# Side-chain changes in an antibody Fv designed against a GIY-YIG nuclease family protein

The target, a GIY-YIG nuclease family protein from Eubacteriales, has the sequence: MYYTYILRCSDNSLYTGITADINRRMSEHFSQNEKCAKYTRTHKAAKLESVWISENRATASKLEYHIKQLTKKQKENIISDKSLALLNKIIPIGNYKYSDIELNIQSK

The starting antibody Fv is: VH: QVQLQQPGAELVMPGASVKLSCKASGYTFTDAFFHWVKQRPGEGLEWIGEIEYEEGLINDNQKFKGKATLTVDKSSSTAYMQLSSLTSEDSAVYYCAREDQEDELVYGMQYWGQGTSVTVSS VL: DIQMTQSPSSLSASLGGKVTITCKASQDVDGFLAWYQHKPGKGPRLLIHYAKNLLPGIPSRFSGSGSGRDYSFSISNLEPVDIATYYCLQLNGVQTFGAGTKLELK

Co-folded model of the target and the binder:
Amino acid sequence: MYYTYILRCSDNSLYTGITADINRRMSEHFSQNEKCAKYTRTHKAAKLESVWISENRATASKLEYHIKQLTKKQKENIISDKSLALLNKIIPIGNYKYSDIELNIQSK
Amino acid sequence: QVQLQQPGAELVMPGASVKLSCKASGYTFTDAFFHWVKQRPGEGLEWIGEIEYEEGLINDNQKFKGKATLTVDKSSSTAYMQLSSLTSEDSAVYYCAREDQEDELVYGMQYWGQGTSVTVSS
Amino acid sequence: DIQMTQSPSSLSASLGGKVTITCKASQDVDGFLAWYQHKPGKGPRLLIHYAKNLLPGIPSRFSGSGSGRDYSFSISNLEPVDIATYYCLQLNGVQTFGAGTKLELK
């Protein structure tokens, strides 16, 4: 199982990535430790806006690639609509499930 | 710049095992994959498999199931491949390569070692 | 597994000329295809990823194209430094190299 995600950074920019472990990866981004992304090292992660579950790395990478080609407005539409419908002609969007994962990194 | 260091050569006996190393330097990111690639003399490149650096997830070529075992030691930034039950078919150059997930829009093995020449003696 | 059929197995071409190498996948790889240059005694070098995207520092005389199952790689204005073996690699799941194309100059 693999995850494709969109982060909102403190400067209101959006970052797209993939991971096998969403909780570990979010902990790294939000703490800005030495393991976070090059981008989020200088653009502090503020909110996990969107998470999509797929079968494997290759499937998650396909979504990541196509999200990165979108305008910021189109990415905002994915976030607000909780839908990949704007990509329907480009990728088999049925391979992805929207995740309601709440961040539990600091729940304790 | 990421650099990958591999030993130049290994001479091993048939039936034995060898553990090949690939030490990475010059990087600070965890979103990476280490790949292993085989090339026999006079032949093309053959992908053995990949191991995700942080979680140890493996995606590999079924041809190498039971032959190659991929591991990572995060404390030393070193990837390993153990080859077991060596035969003359295993005599080859073995490359390690690294794919960084954090490089925007780059999907492929970006950094390569110079290869380890494994010779299985009779 | 996805099979990659790379053609031709060898090429002989003149300086300043153009060559084209093809790879056909047994299944749709959705653009997840890369092109590598390999010279003896060195590790391979990634030239093109996602079918058509040149890596930084790769000359524009290298190009890639294709989609689905059918992909092409071209070198224009051939230089002596381009003597190498070239491989496609599909990375849509378990990864598979093409058999390679050895490029020689006439």

The site is largely helical and rich in basic residues. One helical stretch of the target presents R24, R25 and E28, and another runs from R57 through S61, K62, E64 and Y65 to K68. Strand residues Y2 and I18, loop residues A20, D21, K35 and N56, and K38 also belong to it. Numbering is sequential along each chain and follows no antibody convention. All structures here are models, and each statement about binding is a prediction drawn from a modeled interface, with nothing measured.

## Trial 1: heavy-chain L57→K

Heavy-chain L57→K, in CDR-H2, is predicted to be harmless. The leucine only grazes target Y2 and A20, whereas the lysine rests against A20 and hydrogen-bonds to the backbone of M1. Heavy-chain F29 meanwhile loses its contact with target K38. The new bond brings no net benefit, and the leucine stays.

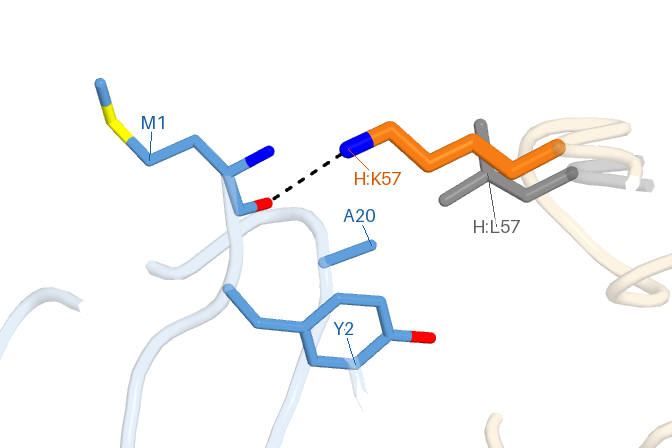
Heavy-chain L57→K beside target M1, Y2 and A20, with the old side chain gray, the new one orange and target residues blue. Only one of the repeated predictions is pictured each time, with dashes for its possible hydrogen bonds; the description keeps to bonds found in a majority of the models.

## Trial 2: heavy-chain D103→E

Binding is predicted to be essentially unchanged by heavy-chain D103→E in CDR-H3. Either acid merely brushes target K38, so the extra methylene finds no new partner. Heavy-chain F29 again leaves K38, and the change is not kept.

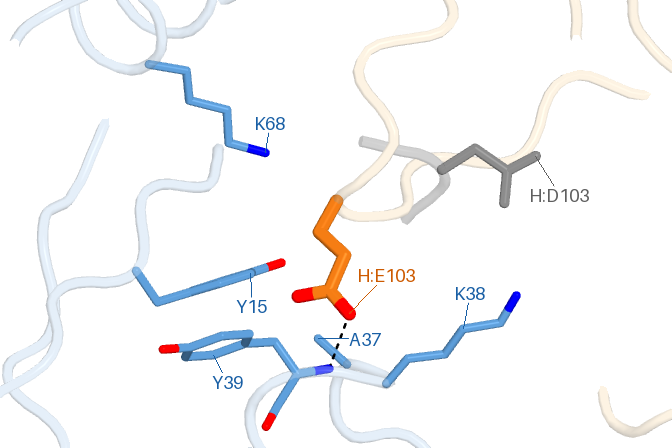
Heavy-chain D103→E near target Y15, A37, K38, Y39 and K68, with the old binder laid onto the new pose.

## Trial 3: light-chain Y50→E

Light-chain Y50→E, in CDR-L2, is predicted to diminish binding. Both residues lie against target Y65, but a flexible, charged glutamate is probably a poorer partner for that ring than another aromatic. Heavy-chain F29 and Q101 also lose their packing against target K38 and I18, respectively. The tyrosine is retained.

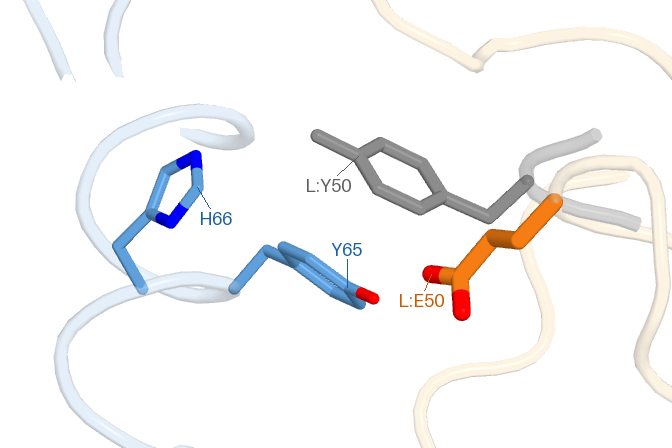
Light-chain Y50→E with target Y65 and H66.

## Trial 4: light-chain Y50→F

At the same position, light-chain Y50→F is predicted to be harmless. Phenylalanine meets target Y65 as tyrosine does. Set beside the glutamate result, this suggests that the ring matters and the hydroxyl is dispensable. With nothing gained, the starting Fv remains the best design so far.

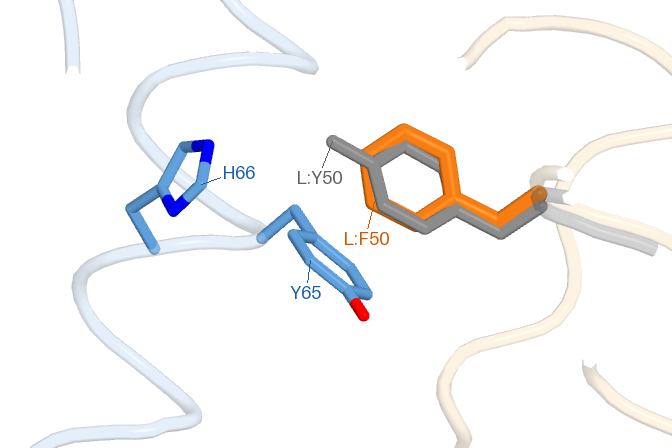
Light-chain Y50→F with target Y65 and H66.

## Trial 5: heavy-chain L57→Y

Heavy-chain L57→Y is predicted to have a neutral effect. The leucine's glancing contact with target Y2 and A20 gives way to an equally faint one with N56. Added bulk appears to find little to grip here, and the change is set aside.

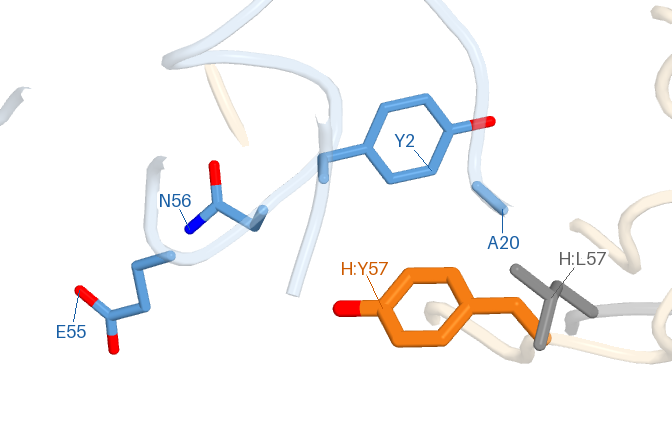
Heavy-chain L57→Y among target Y2, A20, E55 and N56.

## Trial 6: light-chain G93→V

Light-chain G93→V, in CDR-L3, is predicted to boost binding. Glycine, having no side chain, only skims target A58, while valine packs against N56. The small branched group plausibly fills unused space and may also stiffen the loop. This variant becomes the best design so far.

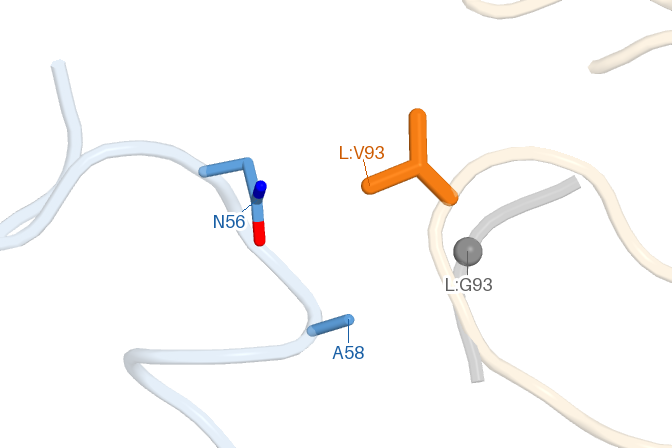
Light-chain G93→V with target N56 and A58.

## Trial 7: heavy-chain Y107→R

Made on the design carrying light-chain V93, heavy-chain Y107→R is predicted to be harmless. This CDR-H3 tyrosine lies against target S61 and Y65 and hydrogen-bonds to E64. Arginine gives up those contacts and sits near the like charge of target R57.

The rest of the loop shifts its contacts too. Heavy-chain Q101 gains a hydrogen bond to target R57, and heavy-chain E102 a salt bridge to R25, while heavy-chain E102 and D103 lose contacts with target K38 and Y39, respectively. The gains may offset the losses, but the change is not adopted.

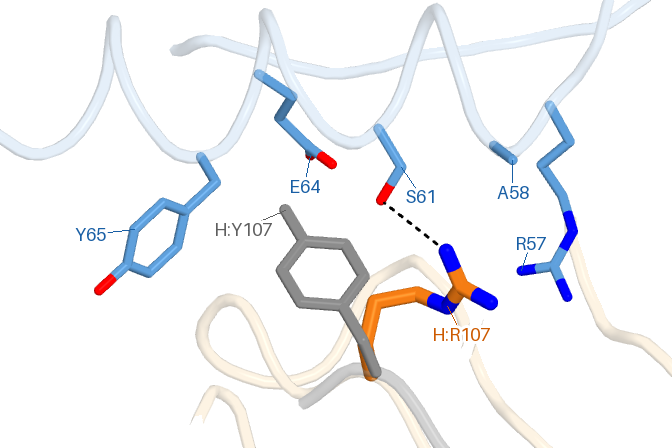
Heavy-chain Y107→R with target R57, A58, S61, E64 and Y65.

## Trial 8: heavy-chain E50→D

Shortening a CDR-H2 acid through heavy-chain E50→D is predicted to be harmful. Glutamate both packs against target R57 and forms a salt bridge with it, whereas aspartate keeps only the bridge. The hydrogen bond from light-chain N92 to target K62 also disappears. Reach seems to count as well as charge, and glutamate stays.

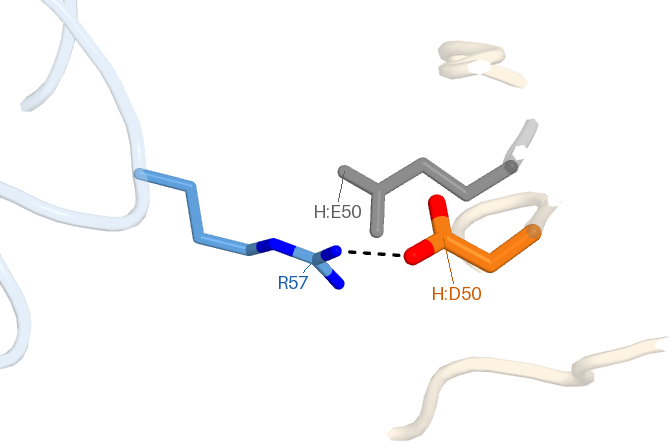
Heavy-chain E50→D with target R57.

## Trial 9: heavy-chain L57→E

Heavy-chain L57→E is predicted to diminish binding. The leucine, which now rests on target A20, is replaced by a glutamate lying on Y2, and light-chain V93 loses its hold on target N56. Since lysine and tyrosine are tolerated, negative charge is a plausible cause, perhaps because the loop is already acidic and approaches target D21. The change is dropped.

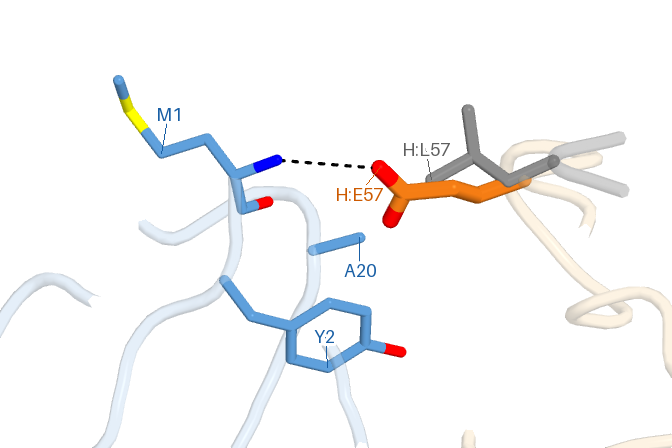
Heavy-chain L57→E with target M1, Y2 and A20.

## Trial 10: light-chain F32→I

In CDR-L1, light-chain F32→I is predicted to be harmful. The phenylalanine spans target A58, S61 and K62 along the helix, while isoleucine reaches only K62. Hydrophobicity alone apparently cannot replace the broad ring, which is retained.

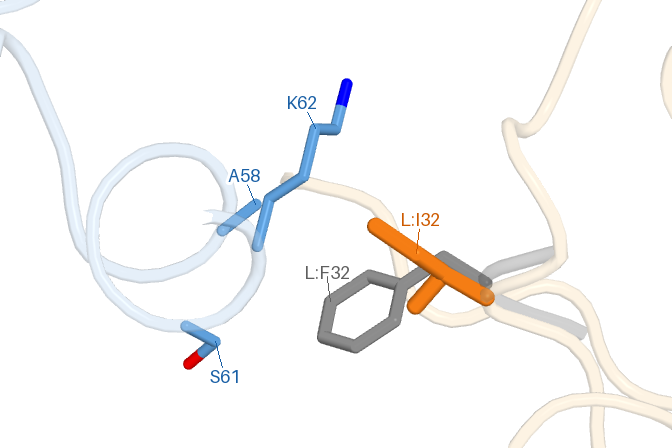
Light-chain F32→I with target A58, S61 and K62.

## Trial 11: light-chain F32→V

Light-chain F32→V is likewise predicted to diminish binding. Valine keeps target K62 but gives up A58 and S61, and light-chain V93 comes away from target N56. Both branched replacements seem too small to cover this stretch of helix, so phenylalanine stays.

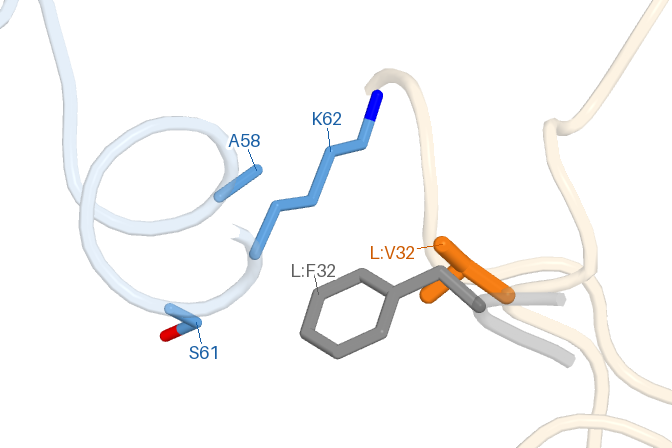
Light-chain F32→V with target A58, S61 and K62.

## Trial 12: heavy-chain Y107→D

Heavy-chain Y107→D is predicted to be severely harmful. The variant yields no reliable bound arrangement, so there are no new contacts to compare with the tyrosine's on target S61, E64 and Y65. Loss of the ring is an insufficient explanation, because arginine is tolerated. A short acid may both leave a gap and repel target E64. The change is discarded.

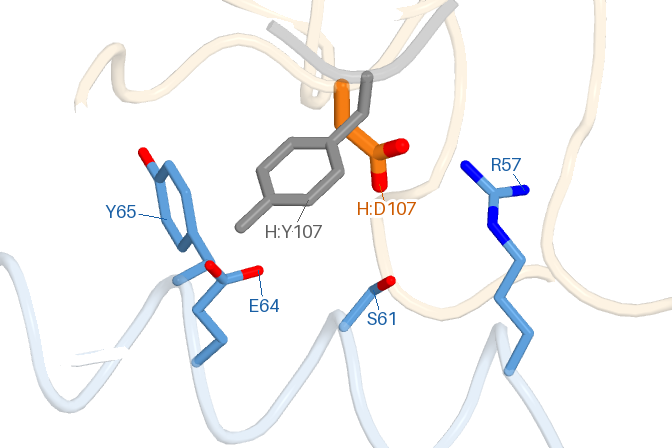
Heavy-chain Y107→D with target R57, S61, E64 and Y65.

## Trial 13: heavy-chain E55→A

Heavy-chain E55→A, in CDR-H2, is predicted to be harmful. The glutamate forms a salt bridge with target R24 while lying against the similarly charged D21, and alanine makes no lasting contact. The bridge and packing appear to outweigh any repulsion, so the glutamate is kept.

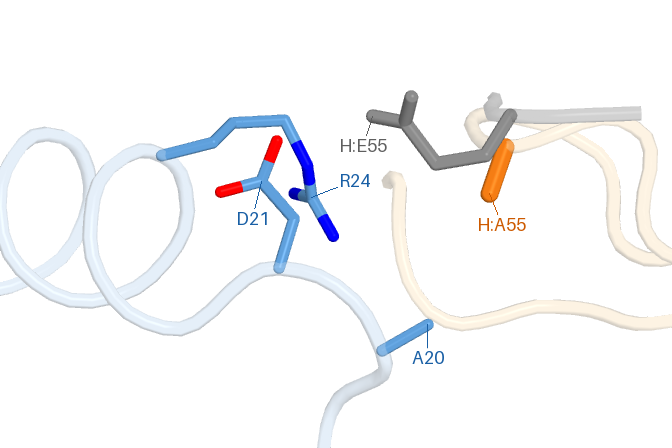
Heavy-chain E55→A with target A20, D21 and R24.

## Trial 14: heavy-chain Q101→L

Within CDR-H3, heavy-chain Q101→L is predicted to be helpful. Glutamine lightly touches target I18, R57, S61 and E64, and leucine just as lightly touches Y2, I18 and R57, so the direct contacts explain little. Elsewhere, heavy-chain F33 settles against target Y2 and heavy-chain E55 against A20, although heavy-chain D31 nears the like charge of target E28. A nonpolar side chain may better suit the surroundings of target Y2 and I18. The leucine joins light-chain V93 in the best design so far.

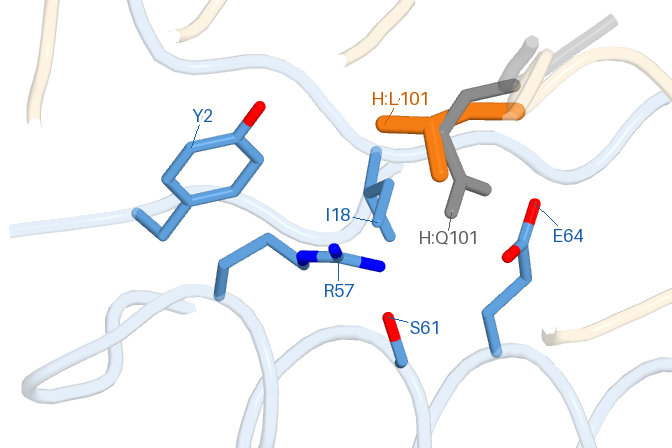
Heavy-chain Q101→L with target Y2, I18, R57, S61 and E64.

## Trial 15: light-chain N92→E

Light-chain N92→E, in CDR-L3, is predicted to boost binding. A hydrogen bond to target K62 becomes a salt bridge, and this charge pairing is the likeliest source of the gain. Heavy-chain D103 also moves its packing from target Y15 to K38. Heavy-chain E104 loses a salt bridge to target K38, and heavy-chain Y107 a hydrogen bond to the backbone of target S61. The change is carried forward.

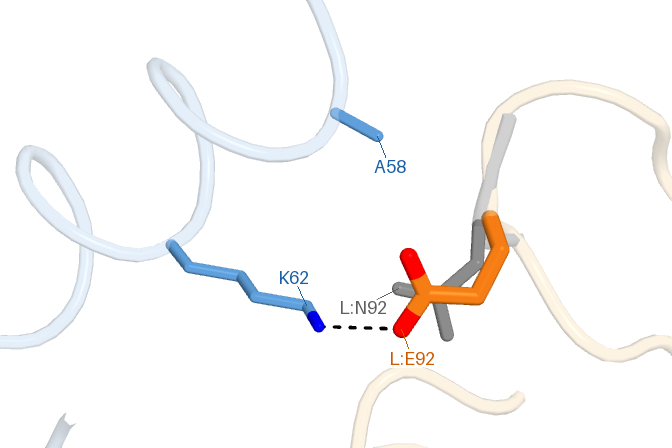
Light-chain N92→E with target A58 and K62.

## Light-chain G93→V + heavy-chain Q101→L + light-chain N92→E

The best design overall combines these changes. It has a confidently modeled interface and is predicted to bind much more strongly than the starting Fv.

Its sequence is: VH: QVQLQQPGAELVMPGASVKLSCKASGYTFTDAFFHWVKQRPGEGLEWIGEIEYEEGLINDNQKFKGKATLTVDKSSSTAYMQLSSLTSEDSAVYYCAREDLEDELVYGMQYWGQGTSVTVSS VL: DIQMTQSPSSLSASLGGKVTITCKASQDVDGFLAWYQHKPGKGPRLLIHYAKNLLPGIPSRFSGSGSGRDYSFSISNLEPVDIATYYCLQLEVVQTFGAGTKLELK

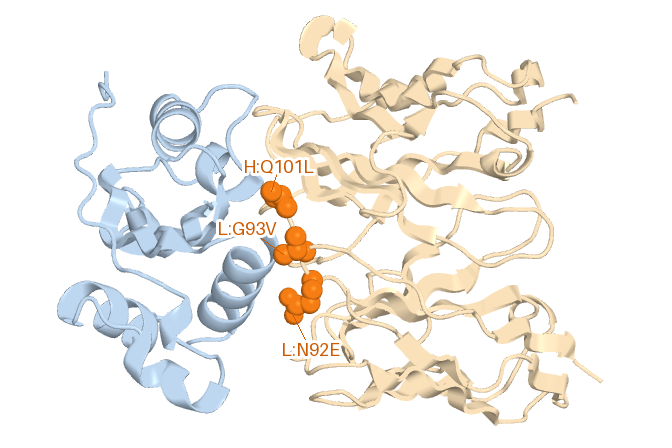
The whole final complex, with the target pale blue, the binder pale orange and side chains that differ from the start as orange spheres.

## What the target wants from a binder

The predictions favor acids placed directly against the target's basic residues: glutamate at heavy-chain 50 for R57, at heavy-chain 55 for R24 and at light-chain 92 for K62. Along the target's S61–Y65 stretch they favor aromatic rings, with phenylalanine at light-chain 32 and tyrosine or phenylalanine at light-chain 50. Tyrosine also suits heavy-chain 107, though arginine is tolerated. Modest nonpolar groups are preferred at light-chain 93, where valine meets target N56, and at heavy-chain 101, where leucine packs against target I18 in the final model.

The same predictions argue against adding acids indiscriminately, basic as the site is. Glutamate is disfavored at light-chain 50 and at the otherwise permissive heavy-chain 57, and aspartate most strongly at heavy-chain 107. They also advise against trimming side chains that already reach their partners, as heavy-chain E50 and E55 and light-chain F32 do.